# Computed edits to a nanobody against the translation inhibitor RaiA

Target, ribosome-associated translation inhibitor RaiA from Candidatus Doudnabacteria: MKIAIKGTNLQLTSSIKQYVEEKVGNLDKYLKHVIEAKVELEKDRHHHTGDVMRAEVMLVLGSKILRADASSEDIFASVDLVIPKLKEQISKFKDKRETLKRRGARSAKKKF

Starting nanobody, numbered sequentially along the chain: QVQLQESGGGLVQAGGSLRLSCKASGILVSLYTMTWYRQAPGKERELVALISVSGKPQTVDSVKGRFTISRDNVQNTVYLEMNNLKPEDTAVYYCNARRKGRPPQYWGQGTQVTVSS

Backbone model:
């Protein structure tokens, strides 16, 4: 999968880029045919303490987008926290796709 | 030299409880983001819970309401209280420490948790 990383109010070090590529890249095991993962790593401009580090990931599947974000005090932790949220979105998408395939197959049999 | 020592694992019946401990030496747990991971056989290591430098806990949705992470700065120890355990919680549980702005730096050896049905 192609991974595009954007930093907002935050330096993209090689260490964070490598970590994102590893964690997001591993999602290939759970969902095939992802065109691109768009990742935004952001530091809050207005707050100096608390959950000021946000990681957002969008998985692009043609016309469909699966998206999650997570915030914490540390950008590496935010990347860790967003991954299980994406896995949940992937699971919901796969379940919905399986249901639609079963309905479509039944309709086709009726029509001949 | 930095060491993280997990303890408190074992065999427990479904619905039971365990408390895992992660005692640190060579670092102060109050200066690190402390994280629990778990790895079931044949699966990749996955995040369970973390506690930030400020002491704020965060847990993944799959264990929300059942698992609680906490920190004792005096004993230099991090805990994972696990309640209402299920067979799918069976794994080796690892403690990890990282400084802000760094990937995982230090790992424990792990403690086995086995939940029988």
């Amino acid at each position: 999968m192609k991974i595009a990383i954007k930093g907002t109010n935050l330096q993209l070090t090689s260490s964070i880029k490598q970590y994102v590529e590893e964690k997001v890249g591993n999602l290939d095991k759970y969902l095939k045919h992802v065109i691109e993962a768009k990742v935004e790593l952001e530091k809050d401009r207005h707050h100096h303490t608390g959950d000021v580090m946000r990681a957002e990931v969008m998985l692009v599947l043609g016309s469909k987008i699966l998206r999650a974000d997570a915030s914490s005090e540390d950008i590496f932790a935010s990347v860790d926290l967003v991954i299980p949220k994406l896995k949940e979105q992937i699971s919901k998408f796969k379940d919905k796709r399986e249901t639609l395939k079963r309905r479509g197959a039944r309709s086709a049999k009726k029509k001949f | 030299q930095v060491q993280l020592q997990e303890s408190g694992g074992g065999l427990v019946q479904a619905g039971g409880s365990l408390r895992l401990s992660c005692k640190a030496s060579g670092i102060l747990v109050s200066l690190y983001t402390m994280t629990w991971y778990r790895q079931a056989p044949g699966k990749e290591r996955e995040l369970v819970a973390l506690i930030s430098v400020s002491g704020k806990p965060q847990t993944v949705d799959s264990v929300k309401g059942r698992f609680t992470i906490s920190r004792d700065n005096v004993q230099n120890t991090v805990y994972l209280e696990m309640n209402n355990l299920k067979p799918e919680d069976t794994a080796v549980y690892y403690c990890n420490a990282r400084r802000k702005g760094r990937p995982p730096q230090y790992w424990g050896q792990g403690t086995q948790v086995t939940v029988s049905s």

The structures and the binding changes reported here are all computed predictions; none was measured.

## 1. S54A/G101L/P104N

The first step changed one residue in the second binding loop (CDR2) and two in the third (CDR3). S54 hydrogen-bonded to the target's E73 through both its backbone and its side chain. G101 made a backbone hydrogen bond to the target's D74, and P104 rested on the target's Y19.

The trio was predicted to be strongly deleterious, so the starting design stayed the best design so far. The variant's complex could not be modelled reliably, so its contacts cannot be read. One possible factor is that alanine lacks the hydroxyl that S54 offered E73, but the three edits were not separated.

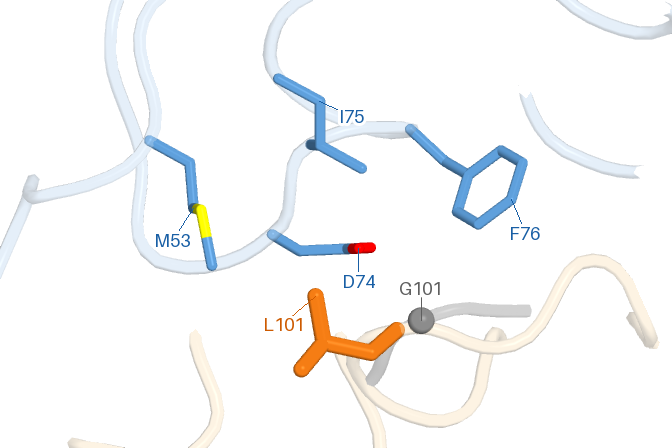
Close-up of the G101L edit, with the old side chain in gray, the new one in orange and the target's M53, D74, I75 and F76 in blue. Here and below, any dashes link polar atoms that lie close in one sampled model; the description keeps to bonds found in a majority of the models.

## 2. G101H/R102Y/P104Q

This step stayed within CDR3. G101 and P104 had the contacts described above, while R102 only grazed the target's D74 and F76.

The set scored above the best design so far and was carried forward. H101 kept the backbone hydrogen bond to D74, Y102 touched F76 lightly, and Q104 had no lasting contact. Elsewhere, the binder's E44 gained a hydrogen bond to the target's N26 and R98 gained one to Y19, while S52 lost its hydrogen bond to E73 and P103 its contact with Y19. With gains and losses mixed, the contacts do not show which edit helped.

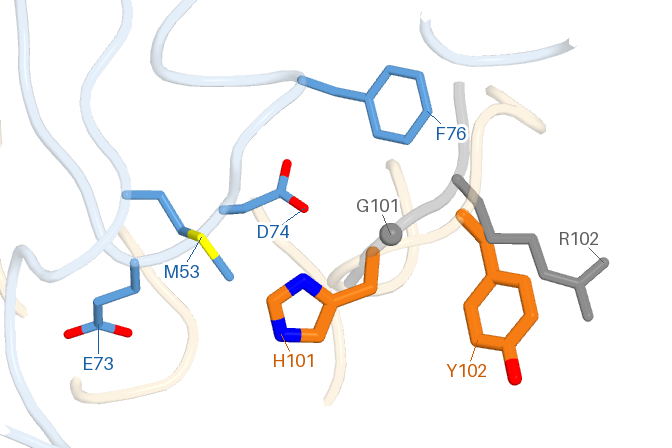
Close-up of the G101H and R102Y edits, with the target's M53, E73, D74 and F76.

## 3. T33I/R99E

T33, in the first binding loop (CDR1), made slight contact with the target's D74 and A77. R99, in CDR3, had no stable contact with the target.

Predicted binding was about the same, and the pair was not kept. I33 sat more firmly against D74 and A77, and E99 still touched nothing steadily. Both of S54's hydrogen bonds to E73 disappeared, while V53 formed a backbone hydrogen bond to that residue and K100 a salt bridge. These exchanges may have roughly cancelled out.

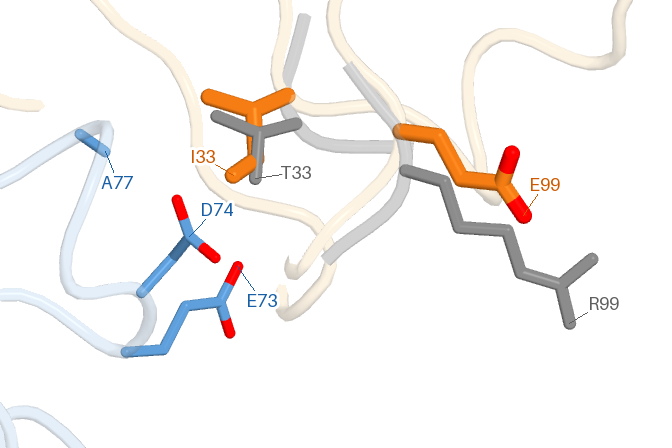
Close-up of the T33I and R99E edits, with the target's E73, D74 and A77.

## 4. K100Q/Q105K

Two more CDR3 positions changed. K100 lay against the target's E73 and D74, and Q105 came only marginally near Y19.

The pair was predicted to be beneficial, and both edits joined the best design so far. K105 formed a salt bridge with the target's D80 and both hydrogen-bonded to and packed against Y19, despite sitting near the like-charged K23. Q100 hydrogen-bonded to E73 and stayed against D74. R98 exchanged its hydrogen bond to Y19 for a salt bridge with D74. The likeliest contributor is K105's positive charge facing an acidic residue, though K100Q was not tested separately.

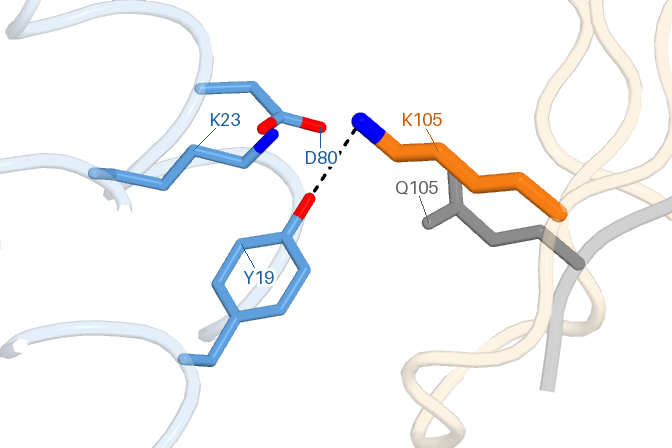
Close-up of the Q105K edit, with the target's Y19, K23 and D80.

## 5. R98K/Y102N/P103L

All three edits fell in CDR3. R98 held its salt bridge with the target's D74 and lay on F76, Y102 lightly touched F76, and P103 sat against Y19 and F76.

Predicted binding scored far below the best design so far, which was left unchanged. K98 turned to D80 for its salt bridge and rested on Y19, L103 moved to the target's S15 and Q18, and N102 only skimmed S15. H101 also lost its contact with D74. A shifted loop that gave up its hold on D74 and F76 may explain the drop, but no single edit can be blamed.

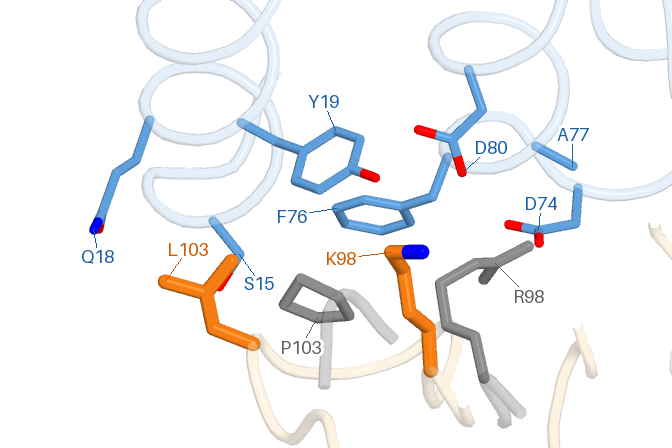
Close-up of the R98K and P103L edits, with the target's S15, Q18, Y19, D74, F76, A77 and D80.

## 6. S52N/K56R

This step moved to CDR2. S52 hydrogen-bonded to and packed against the target's E73, while K56 formed a salt bridge with D51 and lay against it.

The result was a predicted improvement, and both edits were carried forward. N52 stayed against E73 but directed its hydrogen bond to the target's S72. R56 preserved the salt bridge with D51, as expected of another positively charged side chain. L47 also gained contact with the target's L81. The two contributions cannot be separated.

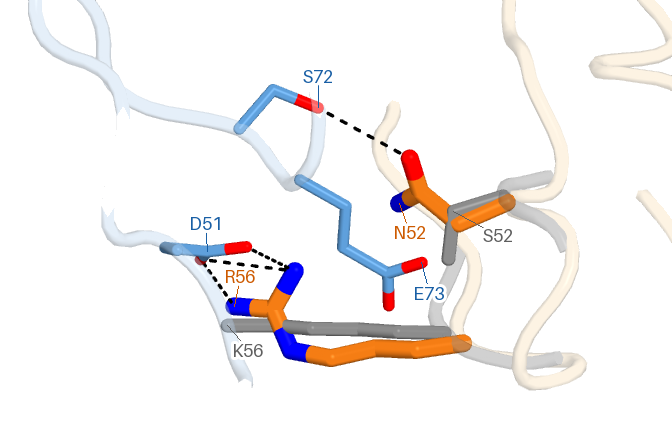
Close-up of the S52N and K56R edits, with the target's D51, S72 and E73.

## 7. N52R/S54I/Q100M

Here N52 had its hydrogen bond to the target's S72 and its contact with E73, S54 had its two hydrogen bonds to E73, and Q100 rested on D74.

The combination was predicted to be strongly deleterious and was dropped. No dependable model of the complex emerged, so the new contacts are unknown. Isoleucine and methionine cannot hydrogen-bond through their side chains as serine and glutamine can, which may have contributed.

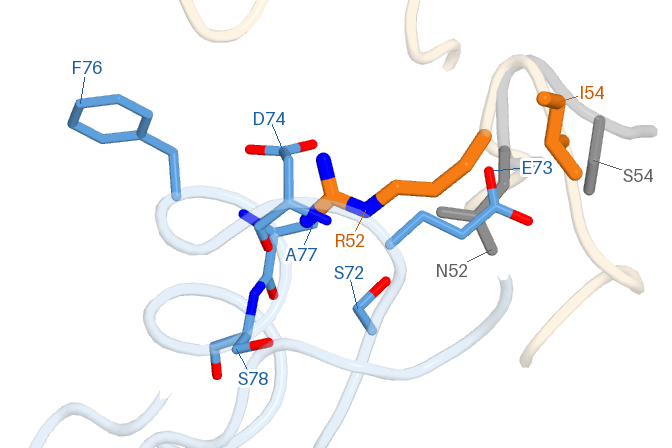
Close-up of the N52R and S54I edits, with the variant laid onto the earlier design's pose and the target's S72, E73, D74, F76, A77 and S78.

## 8. R98Y/Q100Y

Both edits put tyrosine into CDR3. R98 bridged to the target's D74 and covered F76; Q100 lay against D74.

The double edit scored far below the best design so far and was not adopted. Y98 kept F76 and added hydrogen bonds to D80 and to the backbone of A77, while Y100 settled on I75 and F76. H101 came away from D74. Tyrosine is neutral, so the salt bridge with D74 was gone, and the new contacts apparently did not compensate.

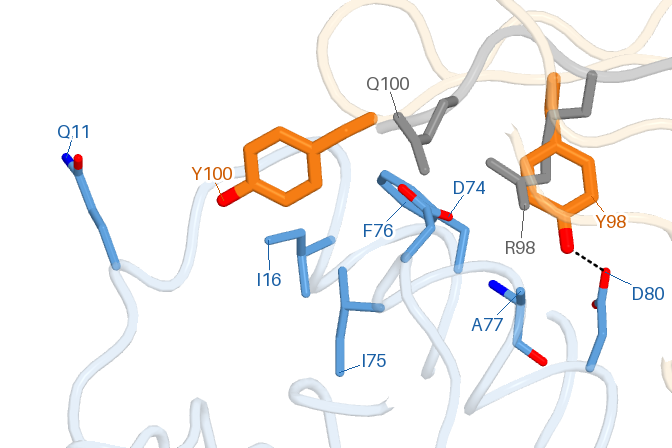
Close-up of the R98Y and Q100Y edits, with the target's Q11, I16, D74, I75, F76, A77 and D80.

## 9. H101G/K105Q

H101 rested on the target's D74. K105 had its salt bridge with D80 and its hydrogen bond and packing with Y19.

Together these edits were predicted to be strongly deleterious, and the best design so far stood. Neither G101 nor Q105 kept a stable contact. N52 and Q58 also lost their hydrogen bonds to the target's S72, although E44 gained a salt bridge with K87. Glutamine carries no charge to pair with D80, a plausible part of the loss, but H101G may share it.

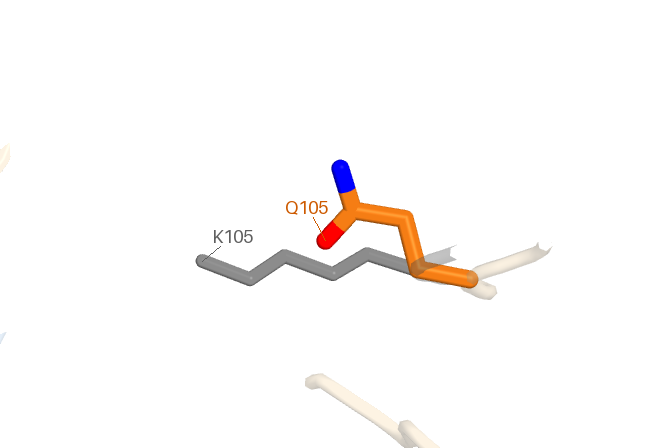
Close-up of the K105Q edit, with the old binder laid onto the new pose; no target residue is close enough to be drawn.

## 10. L50K/N52R/R98E

L50, in CDR2, packed against the target's L81. N52 contacted S72 and E73, and R98 contacted D74 and F76.

Predicted binding fell sharply, and none of the edits was retained. The complex again lacked a trustworthy model. R98E would place a negative charge where a positive one had faced D74, and L50K a charge where a greasy side chain had met L81. Either could be harmful, but the step does not separate them.

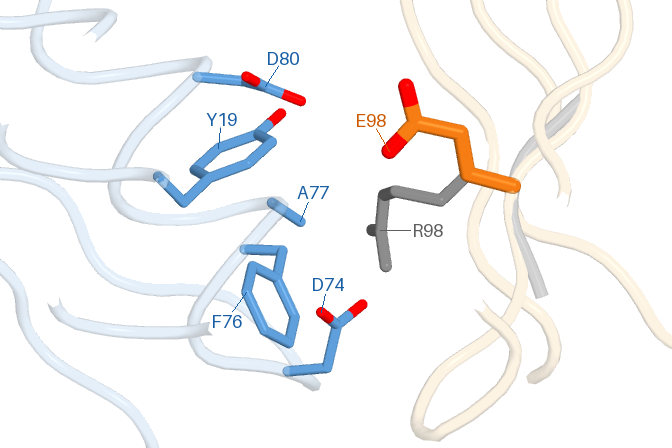
Close-up of the R98E edit, with the variant laid onto the earlier design's pose and the target's Y19, D74, F76, A77 and D80.

## 11. T33V/L50I

T33 made slight contact with the target's D74, and L50 packed against L81.

The pair was predicted to be neutral and was not carried forward. V33 had no lasting contact, while I50 held L81 and added A77. H101 gained hydrogen bonds to D74, whereas S54 lost its backbone hydrogen bond to E73. Isoleucine is about as large and as greasy as leucine, which fits the small effect.

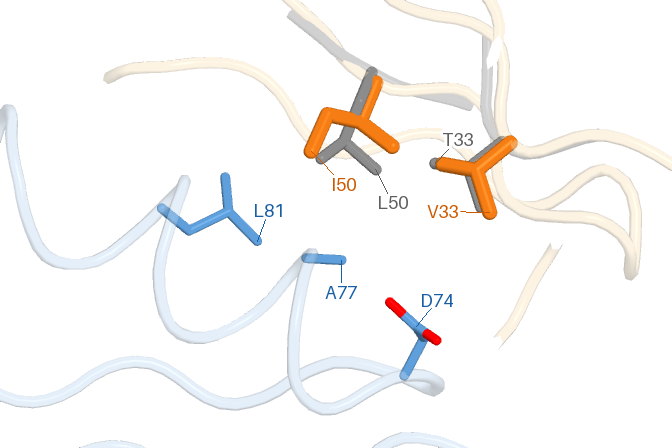
Close-up of the T33V and L50I edits, with the target's D74, A77 and L81.

## 12. N52H/R98M

N52 hydrogen-bonded to the target's S72 and lay on E73; R98 bridged to D74 and covered F76.

This variant scored far below the best design so far, which remained in place. H52 reproduced both of N52's contacts. M98 stayed on F76 but, being uncharged, could not form the salt bridge with D74. That makes R98M the likelier culprit, though E44 also lost its hydrogen bond to the target's N26.

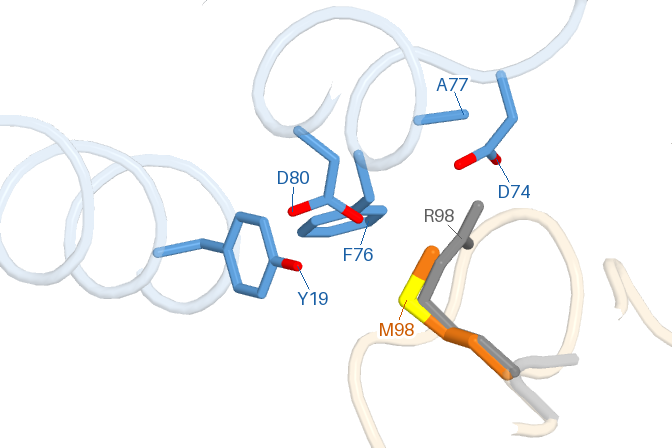
Close-up of the R98M edit, with the target's Y19, D74, F76, A77 and D80.

## 13. T33R/P103A

T33 touched the target's D74 only slightly, while P103 packed against Y19 and F76.

Despite new salt bridges, the pair was predicted to be strongly deleterious and was rejected. R33 bridged to both D74 and D80 and lay on F76 and A77. R98 lost its own bridge to D74, and the small A103 touched nothing steadily. The new arginine may have displaced R98 from D74 rather than adding to its hold.

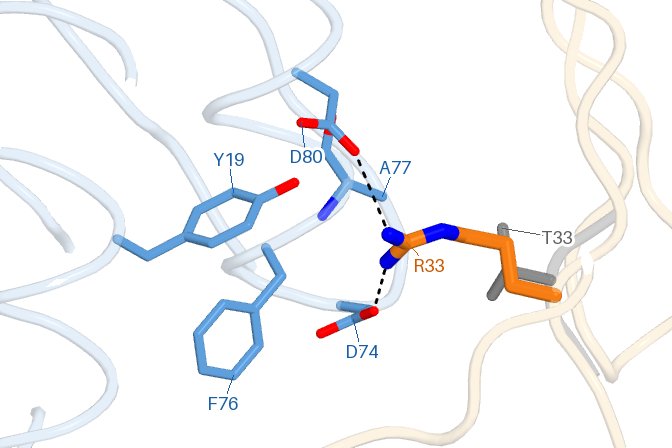
Close-up of the T33R edit, with the target's Y19, D74, F76, A77 and D80.

## 14. T33Y/S54G

T33 again had its faint contact with the target's D74, and S54 its two hydrogen bonds to E73.

A large predicted loss followed, and neither edit was kept. Y33 packed on D74 and A77, but G54 had no stable contact. N52 and R56 turned to E73, while hydrogen bonds to the target's S72 and N26 were lost. Glycine has no side chain to hydrogen-bond with E73, one likely factor among several.

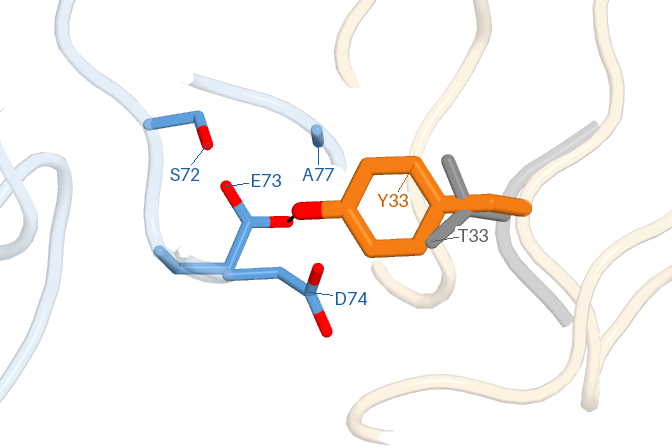
Close-up of the T33Y edit, with the target's S72, E73, D74 and A77.

## 15. R98L/Y102N

R98 was bridged to the target's D74 and resting on F76, which Y102 touched lightly.

The edits were predicted to be strongly deleterious, leaving the best design so far unchanged. L98 packed on F76 and A77, and N102 made no lasting contact. Q100 also left D74. Leucine can cover a greasy surface but cannot form a salt bridge, which may account for much of the loss.

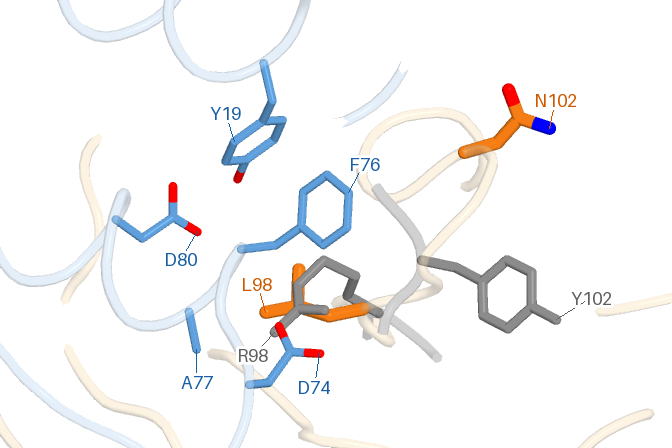
Close-up of the R98L and Y102N edits, with the target's Y19, D74, F76, A77 and D80.

## 16. S54T/R98K

S54 held the target's E73 through backbone and side chain, and R98 held D74 and F76.

Even these conservative edits scored far below the best design so far and were not adopted. T54 kept a hydrogen bond to E73 but not the backbone one. K98 bridged to D80 and lay on Y19, leaving D74 and F76. E44 lost its hydrogen bonds to the target's N26 and Y30. Positive charge alone apparently did not replace arginine's particular contacts, though S54T may also have contributed.

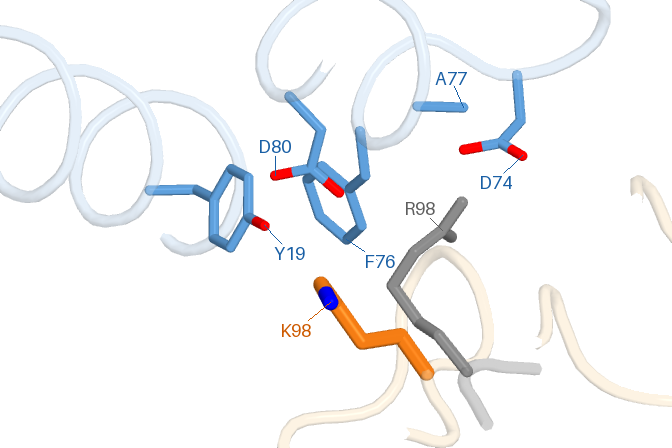
Close-up of the R98K edit, with the target's Y19, D74, F76, A77 and D80.

## The best design overall

The overall best was the design reached at step 6, carrying S52N/K56R/K100Q/G101H/R102Y/P104Q/Q105K. It was predicted to bind far better than the starting nanobody, with a confidently modelled interface.

Final nanobody: QVQLQESGGGLVQAGGSLRLSCKASGILVSLYTMTWYRQAPGKERELVALINVSGRPQTVDSVKGRFTISRDNVQNTVYLEMNNLKPEDTAVYYCNARRQHYPQKYWGQGTQVTVSS

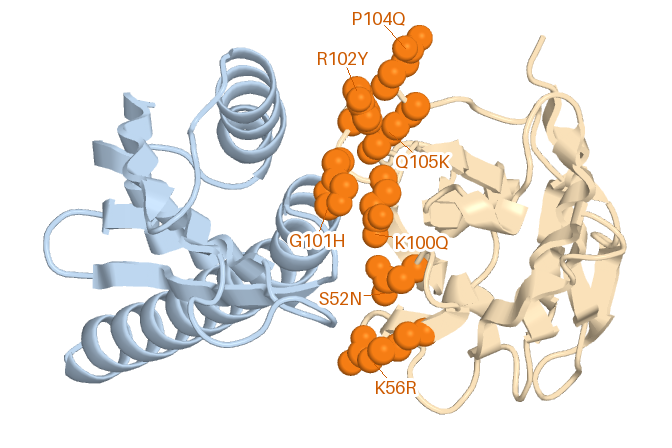
The whole final complex, with the target in pale blue, the binder in pale orange and the side chains that differ from the start as orange spheres.

## What this target wants from a binder

The predictions favor positive charge in CDR3 facing the target's acidic D74 and D80. Arginine is the choice at position 98: K, Y, E, M and L all came with large predicted losses, and none was seen to keep the bridge to D74. Each had a companion edit, so the evidence is consistent rather than conclusive. Lysine at 105 suits D80 and Y19, and glutamine there lost those contacts.

In CDR2, serine at 54 is the safest choice beside E73, since A, I, G and T all appeared in much weaker variants, again never alone. Asparagine at 52 and a positive side chain at 56, facing D51, belong to the best design. Position 50 should stay greasy to meet L81: isoleucine was tolerated, while lysine appeared only in a failed trio.

Proline at 103 is worth keeping against Y19 and F76, as leucine and alanine both accompanied large losses. Position 33 tolerated isoleucine and valine, but arginine and tyrosine came with poor results. Above all, the predictions advise against giving up R98's hold on D74 for new contacts nearby, even when those contacts look favorable.